A lone cysteine sits in a loop at the binding site of this target, a molluscan UspA domain-containing protein. Nearby are a loop bearing a phenylalanine and a helix that mixes hydrophobic and acidic side chains. The binder is a nanobody of 119 residues. All structures and binding effects here are model predictions, and experiments might show something different.

Target sequence: MARADASRVVALAIDESEHSDNAFHWYCDHIHKHGDYLLLIHIPESYDFTMASPAVVEQLLKELEERVDNLEKKYRDRLLNKRISGKFRTACGKPGEKIVSIAREEGATLIITGTRGLGKFRRTIMGSVSDYIVHHASVPVLVCRWKQKDDTKS

Starting nanobody: EVQLLESGGGLVQPGGSLRLSCAASGRTDTILLMAWFRQAPGKERELVSEIFWDGSTRYADSVKGRFTISRDNSKNTLYLQMNSLKPEDTAVYYCNASALGGSKRKDYWGQGTLVTVSS

Co-folded model of the target and the binder:
């Protein structure tokens, strides 16, 4: 008995970090099922614009546009290479809140997020975003842990 | 797409106060900033104040200390509290939003609301 028509929406939180790269590859290697639809969610980091001149504001917004465009192209290429159906969605606001709300809106049944690396305490392996998602999502959450790269190279 | 609708304009005496509102609808979760602009007769449209998605604000020098921009995210509504109004503040006030449409910014404008400061 083959159920090739089962459509599952999986939300994957992404940014430019290696944590997102790891989470994507983990999904592809260990979680992916035929018929999955991958919802790629990116919430750009905010910047304090209070003291910026008009020229600086315009430059920062242009840089944000370029980073979002580059990230979208990167993941569009990844989806094509893996032959995974999906889409890229960007929103502005608090990342944890927006990821949970977008996943709900789009009918995701699984949310995948990476962790941020070590903070000032070096024992913290879960960032505030993934912590928020774990505590507030109404669907299963996979937090992809990533061992920090070997930093002994010189 | 984002739609913007201003309200709250009117006639007020010098020294008076008004509060402008701008209701945003549509894909409001893509908004990077909202702003108030104004255009007086015979002058170019000028920035009055803006608020970014992180809550930081900026003001034109001519309104600092008199005007306060704020946003109620639960209602997707932008406000401009205008105090100590002067005849020079007479203008049509426009709500603006800059939002990401995919990866590119797009600007959206309301139709404007008239503020007249006159005795």
């Amino acid at each position: 008995m083959a159920r090739a028509d089962a459509s599952r929406v999986v939300a994957l939180a992404i940014d430019e970090s290696e944590h997102s790269d790891n989470a994507f590859h983990w999904y592809c290697d260990h979680i992916h099922k035929h018929g999955d639809y991958l919802l790629l969610i990116h919430i750009p980091e905010s910047y304090d614009f209070t003291m910026a001149s008009p020229a600086v504001v315009e430059q920062l917004l242009k840089e944000l546009e370029e980073r979002v465009d580059n990230l979208e192209k990167k993941y569009r290429d990844r989806l094509l290479n893996k032959r995974i159906s999906g889409k890229f969605r960007t929103a502005c606001g608090k990342p944890g809140e927006k990821i949970v709300s977008i996943a709900r809106e789009e009918g995701a049944t699984l949310i995948i997020t990476g962790t941020r690396g070590l903070g000032k305490f070096r024992r913290t392996i879960m960032g505030s975003v993934s912590d928020y998602i774990v505590h507030h999502a109404s669907v299963p959450v996979l937090v992809c842990r990533w061992k920090q790269k070997d930093d002994t190279k010189s | 797409e984002v739609q913007l609708l201003e309200s709250g304009g009117g006639l007020v005496q010098p020294g008076g106060s008004l509060r402008l509102s701008c209701a945003a609808s549509g894909r409001t979760d893509t908004i990077l900033l909202m702003a108030w602009f104004r255009q007086a007769p015979g002058k170019e449209r000028e920035l009055v104040s803006e608020i970014f998605w992180d809550g930081s604000t900026r003001y034109a020098d001519s309104v600092k200390g008199r005007f306060t921009i704020s946003r109620d995210n639960s209602k997707n509504t932008l406000y401009l509290q205008m105090n100590s109004l002067k005849p020079e503040d007479t203008a049509v006030y426009y709500c603006n939003a800059s939002a990401l449409g995919g990866s590119k910014r797009k600007d959206y404008w309301g139709q404007g609301t008239l503020v007249t400061v006159s005795s």

Numbering runs sequentially along each chain rather than by an antibody scheme, and every mutation is in the binder. At the start, the binder's CDR1 lies against target R89, A91 and C92, its CDR2 covers the loop around target F49, and its CDR3 meets the target helix from E58 to D69. This design is the first running best.

Q: Tell me if L32I, in CDR1, compromises predicted binding.

A: Yes, predicted binding is compromised. Binder L32 rests against target L64 and C92, whereas isoleucine keeps only C92. Isoleucine branches nearer the backbone, which may shorten its reach in this setting. Target V68 also changes partners, from binder S103 to L100. The starting design stays.

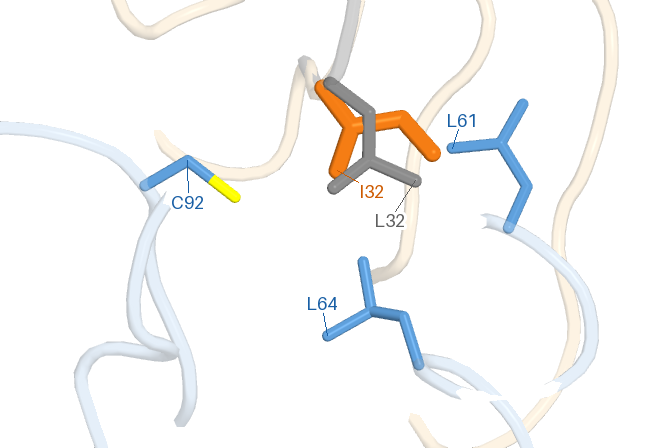
L32I beside target L61, L64 and C92, with the old side chain gray, the new one orange and target residues blue. Dashes in these pictures mark polar contacts in a single prediction; the text goes by what most predictions agree on, which may be fewer bonds.

Q: Does L32I/W53F/K104P/D107R make the modelled association less stable?

A: Yes, it is predicted to be less stable. Binder I32 now reaches target L61, L64 and C92, and R107 in CDR3 gains a salt bridge to target E58. However, the smaller ring at CDR2 position 53 loses target F49, and binder S103 loses its hydrogen bond to target D69. Position 104 only grazes the target either way. The losses may outweigh the gains, and the set is dropped.

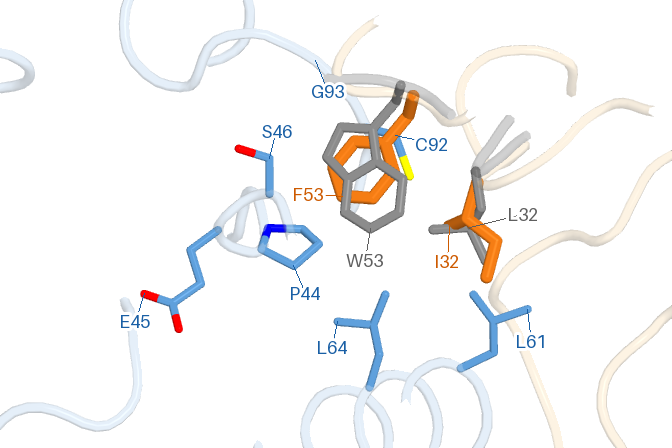
W53F and L32I with target S46, L61, L64 and C92.

Q: What does R27P/D29Y/L32H/R105K do to the computed strength of the complex?

A: It is predicted to weaken it greatly. No reliable arrangement of the chains emerges, so only the old contacts offer clues. Binder D29 forms a salt bridge with target R89, which tyrosine cannot do, and histidine puts a polar ring where L32 meets target L64. In CDR3, lysine replaces an arginine that pairs with target E58 and E65. None of these mutations is kept.

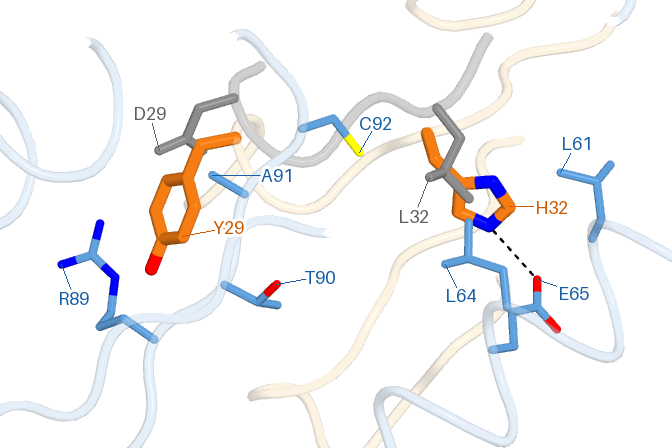
D29Y and L32H near target L64, R89, A91 and C92.

Q: Does L33W/W53V/T57S/R105I reduce predicted binding to the target?

A: Yes, predicted binding falls sharply, and again the binder cannot be placed with confidence. Valine is much smaller than binder W53, which spans target S46, F49, L64 and C92, and isoleucine cannot make the salt bridges of R105. Binder L33 and T57 have only marginal contacts beforehand. Blame cannot be apportioned, and the running best stands.

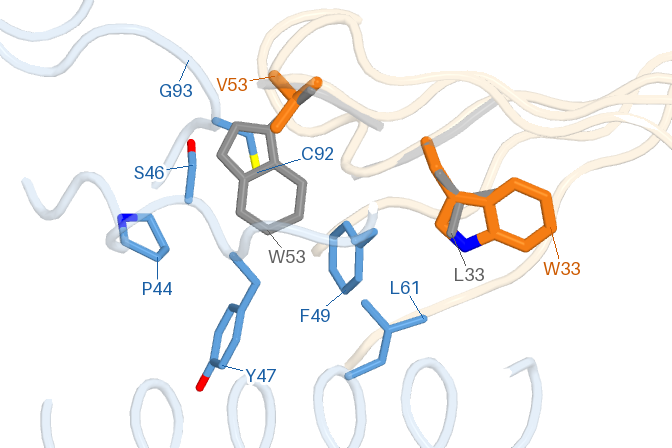
W53V and L33W near target S46, F49, L61 and C92.

Q: Is predicted binding lost with D29E, in CDR1?

A: No, it is predicted to be preserved at about the same level. Glutamate keeps the salt bridge to target R89, the contact with A91 and the main-chain hydrogen bond to C92. It also escapes the like charge of target E105, without evident benefit. Either acid seems to serve, and D29 stays.

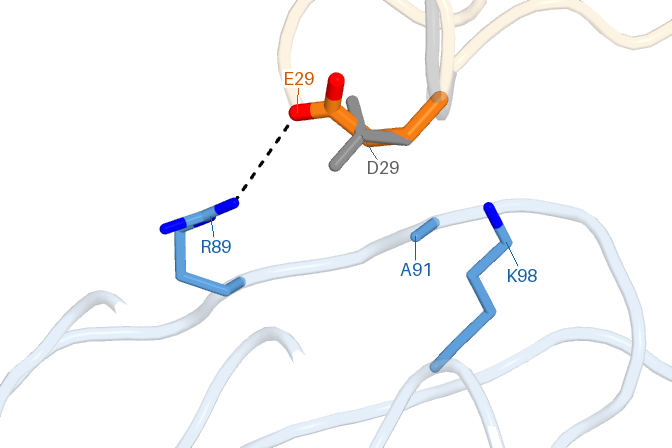
D29E with target R89, A91 and K98.

Q: Tell me if R58N, in CDR2, compromises modelled binding.

A: Yes, modelled binding suffers. Binder R58 hydrogen-bonds to the backbone of target A52 and lays its long side chain against P54 and V57. The shorter asparagine merely skims the loop, so lost contact is the likely cost in this setting. The mutation is set aside.

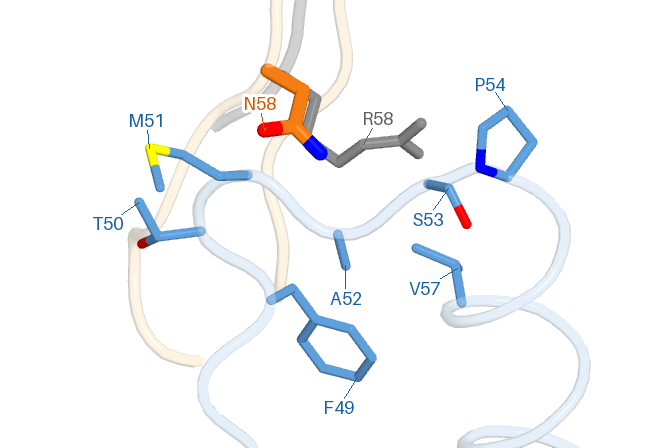
R58N along the target stretch from F49 to P54, with V57.

Q: Does F52T, in CDR2, make the predicted association less stable?

A: No, the association is predicted to become more stable. Threonine still touches target F49 and V57, while binder L32 and W53 gain target L61 and framework L47 gains target P54. Removing the bulky ring may let the surfaces settle closer, enough to offset the loss of the salt bridge between binder D29 and target R89. This design becomes the running best.

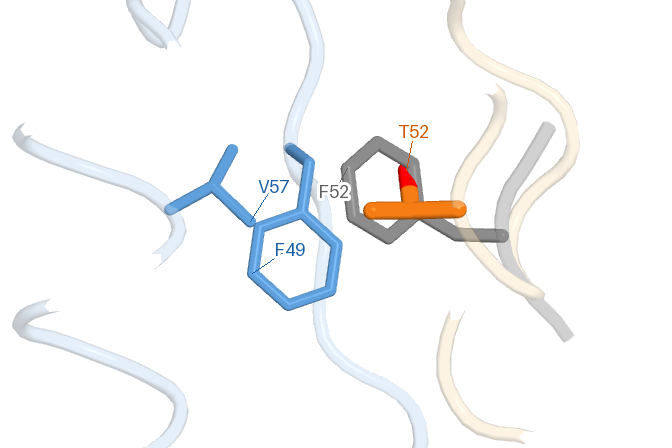
F52T with target F49 and V57.

Q: What does I31Q/S56N/L100Y do to the modelled strength of the complex?

A: It weakens it severely in the prediction, leaving no dependable binding geometry. All three original residues, one in each CDR, make only glancing contact: I31 with target C92, S56 with F49 and T50, and L100 with P44 and T90. Those contacts do not explain so large a fall. The F52T design remains.

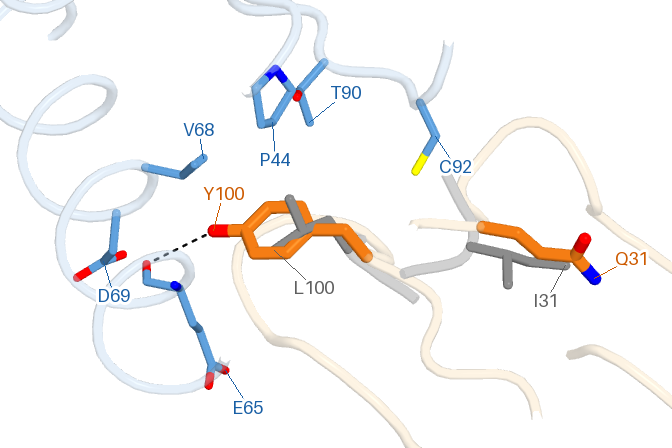
L100Y and I31Q near target P44, V68, T90 and C92.

Q: Does R27P, in CDR1, reduce predicted binding?

A: No, predicted binding holds about level. Binder R27 sits near the like charge of target R89, while proline makes no lasting contact. Elsewhere, binder L33 gains target L61. Relieving the repulsion apparently matters little, and R27 is retained.

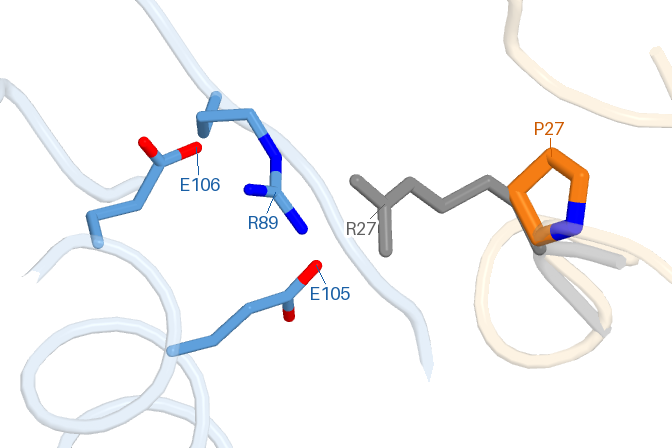
R27P near target R89, E105 and E106.

Q: Is computed binding lost with R27H/D29N/E50D/L100Y?

A: Yes, computed binding declines steeply. Binder N29 keeps the main-chain bond to target C92 but loses A91, and shortening E50 in CDR2 gives up target P54. H27 only brushes target E105. Y100 gains broad contact with target L64, V68, T90 and C92, so extra contact alone is no guarantee of improvement. The set is discarded.

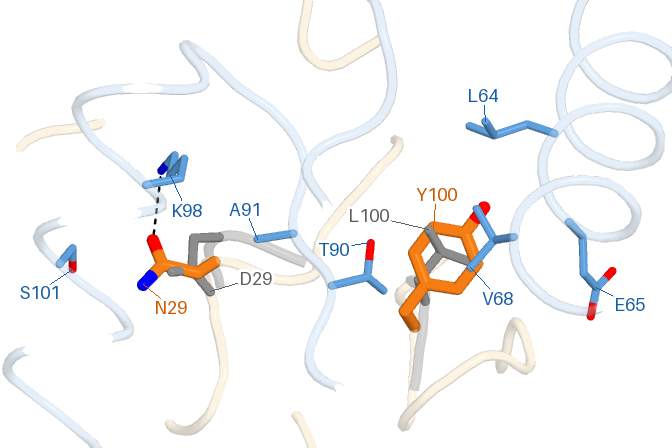
D29N and L100Y with target L64, V68, T90 and A91.

Q: Tell me if T30R/T52P/S103V compromises predicted binding.

A: Yes, predicted binding is badly compromised. In CDR3, valine lacks the hydroxyl that lets S103 hydrogen-bond to target D69, and it also loses target V68 and E72. Binder R105 loses its salt bridge to target E65 as well. Positions 30 and 52 keep their contacts, though proline may strain CDR2. The weaker hold on the helix is a plausible cause, and the running best is unchanged.

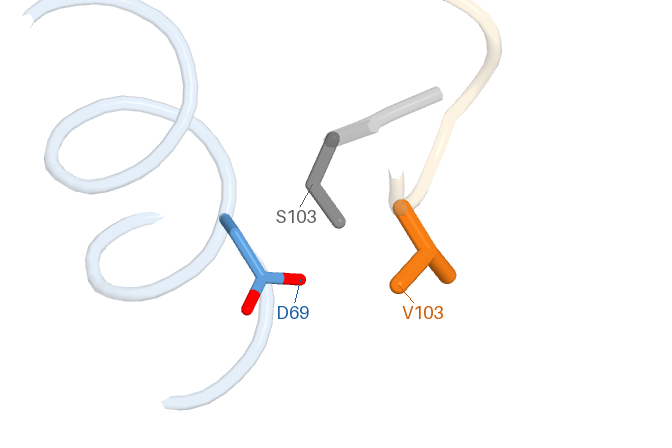
S103V beside target D69, with the old binder laid onto the new pose.

Q: Does T30M/I31L/R58D make the modelled association less stable?

A: Yes, it is predicted to be far less stable. In CDR1, M30 gains target T90 and A91, while position 31 stays peripheral. Binder R58 hydrogen-bonds to the backbone of target F49 and A52, but aspartate cannot donate such bonds and keeps only a contact with P54. That may be the main cost, though it is not isolated. Nothing is carried forward.

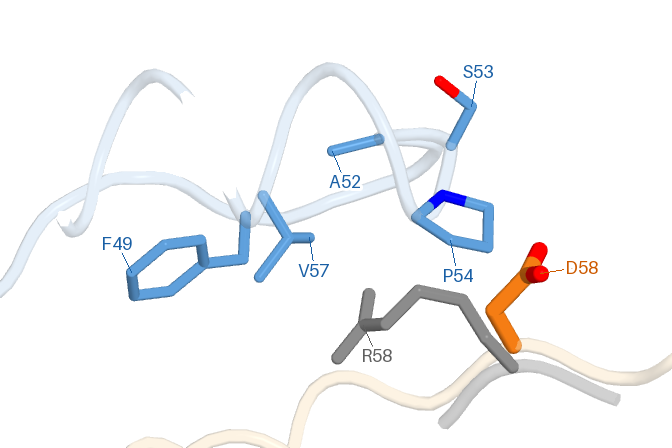
R58D with target F49, A52, S53, P54 and V57.

Q: What does D29E/L32I/R58N/D107R do to the predicted strength of the complex?

A: It is predicted to strengthen it. Binder E29 restores the salt bridge to target R89, I32 adds target L64 to L61 and C92, and R107 pairs with target E65. N58 covers less than arginine but retains the hydrogen bond to the backbone of target A52. L32I and R58N each fared worse alone in the starting design, so their effects seem to depend on their neighbours, now including binder T52. All four enter the new running best, with no single one earning the credit.

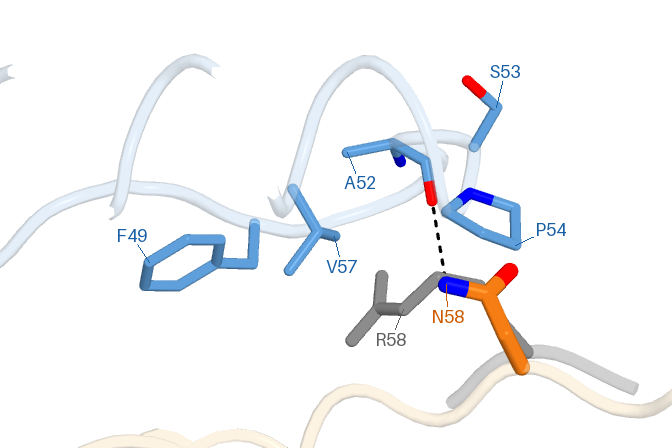
R58N beside target F49, A52, S53, P54 and V57.

Q: Does T30I/T52L/S56Y reduce modelled binding to the target?

A: Yes, it reduces modelled binding. Binder I30 keeps target T90, L52 adds target V57, and Y56 trades a hydrogen bond to the backbone of target T50 for bonds to F49 and A52. Meanwhile, binder D54 loses its bond to the target F49 backbone, and L33 loses target V57. Larger side chains may crowd CDR2, consistent with the earlier result at position 52. The set is not adopted.

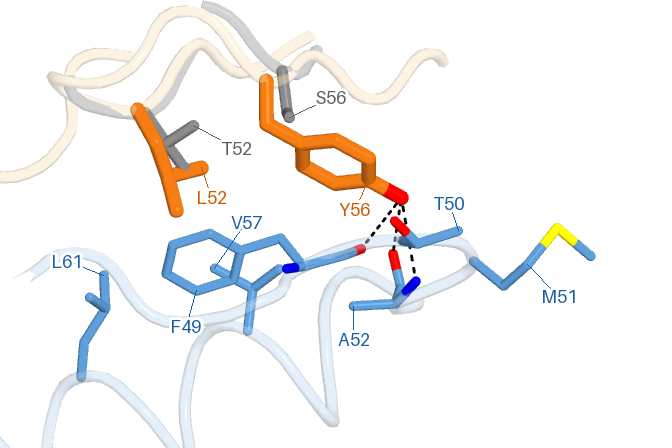
S56Y and T52L with target F49, T50, A52 and V57.

Q: Is predicted binding lost with L33R/S103T/K106H?

A: No, the prediction is a gain. In CDR1, R33 gives up target V57 but keeps L61 and adds a salt bridge to E58. Arginine suits a spot where hydrophobic surface borders an acid, since it has both a long stem and a charged tip. In CDR3, T103 gains contact with target D69, and H106 hydrogen-bonds to that residue in place of lysine's salt bridge. Together, the three give the new running best.

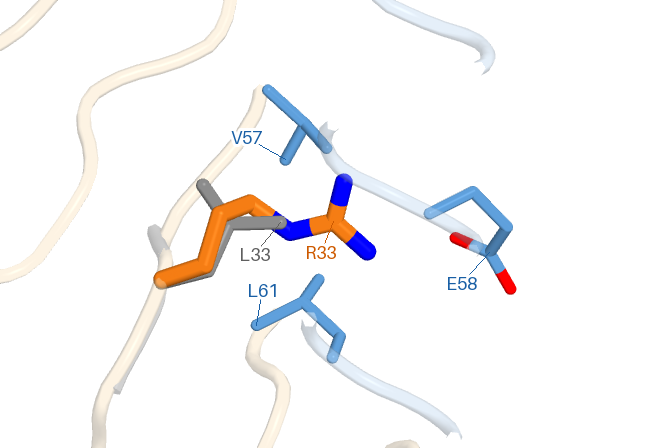
L33R with target V57, E58 and L61.

Q: Tell me if R33I/E50Y/W53V compromises computed binding.

A: Yes, computed binding drops a long way. Binder I33 keeps target L61 but forfeits the salt bridge to E58, and V53 keeps target C92 but loses S46. Y50 touches target V57 much as glutamate does. Binder I32 also loses target L64, and D54 its bond to the target F49 backbone. Lost charge and lost aromatic bulk could both contribute, and the running best stands.

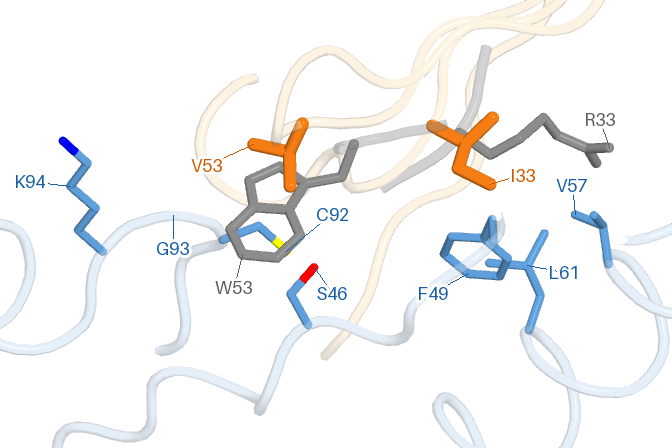
W53V and R33I with target S46, F49, L61 and C92.

Q: Does I32V/S56A/L100M/G101L make the predicted association less stable?

A: Yes, predicted stability is much lower. Binder V32 and M100 both lose target L64, and M100 also exchanges target C92 for V68. Alanine at 56 loses serine's hydrogen bond to the target T50 backbone. L101 finds no lasting partner and may stiffen CDR3. Uncovering the hydrophobic patch is one likely cost, and all four are dropped.

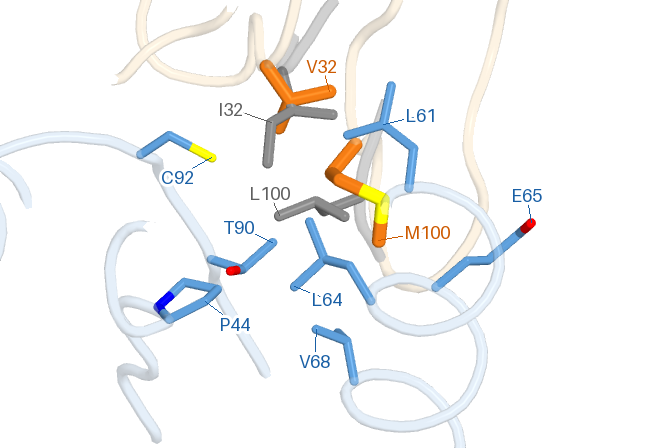
L100M and I32V with target L61, L64, E65, V68 and C92.

Q: What does N58S, in CDR2, do to the modelled strength of the complex?

A: Nothing notable is predicted. Serine loses the hydrogen bond to the target A52 backbone and only grazes P54, while binder L100 gains target V68. The bond seems dispensable in this setting, or its loss is offset. N58 stays.

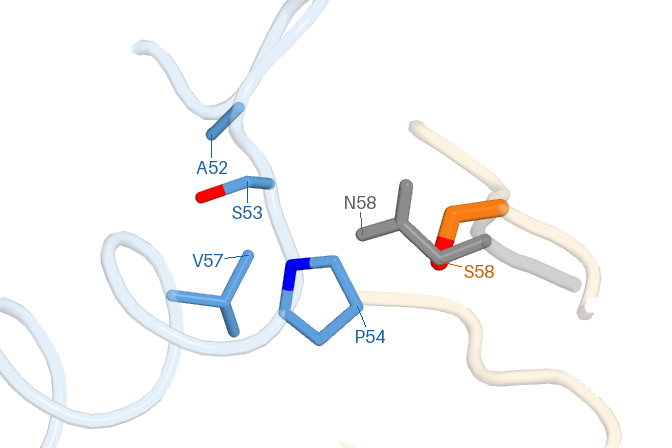
N58S with target A52, S53, P54 and V57.

The best design overall carries D29E/L32I/L33R/F52T/R58N/S103T/K106H/D107R. It is predicted to bind far better than the start, with a confidently modelled interface.

Final nanobody: EVQLLESGGGLVQPGGSLRLSCAASGRTETIIRMAWFRQAPGKERELVSEITWDGSTNYADSVKGRFTISRDNSKNTLYLQMNSLKPEDTAVYYCNASALGGTKRHRYWGQGTLVTVSS

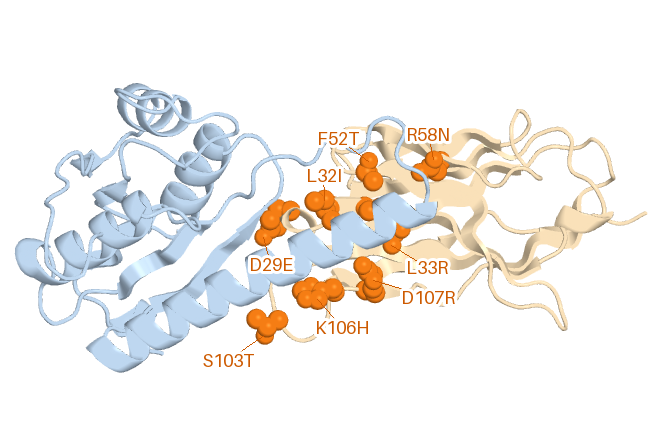
The whole final complex, with the target pale blue, the binder pale orange and side chains that differ from the start shown as orange spheres.

For this target, the predictions favor hydrophobic cover over L61, L64 and C92, supplied by binder I32 and L100 with W53 alongside. They favor an acid at binder position 29, which can pair with target R89 while its main chain bonds to C92. Against the target's F49 loop, they favor compact residues: threonine at binder 52, the only mutation to improve the prediction on its own, and serine at 56. Along the acidic helix, they favor arginines at binder 33 and 107, facing target E58 and E65, with polar residues at 103 and 106 beside target D69. Binder position 27 appears tolerant, and position 58 depends on its surroundings.

The predictions argue against bulk at binder position 52. With less certainty, because these changes only come in groups, they also disfavor shrinking W53, replacing S56 or L100, putting an acid at 58, and swapping the arginines facing the helix for hydrophobic residues.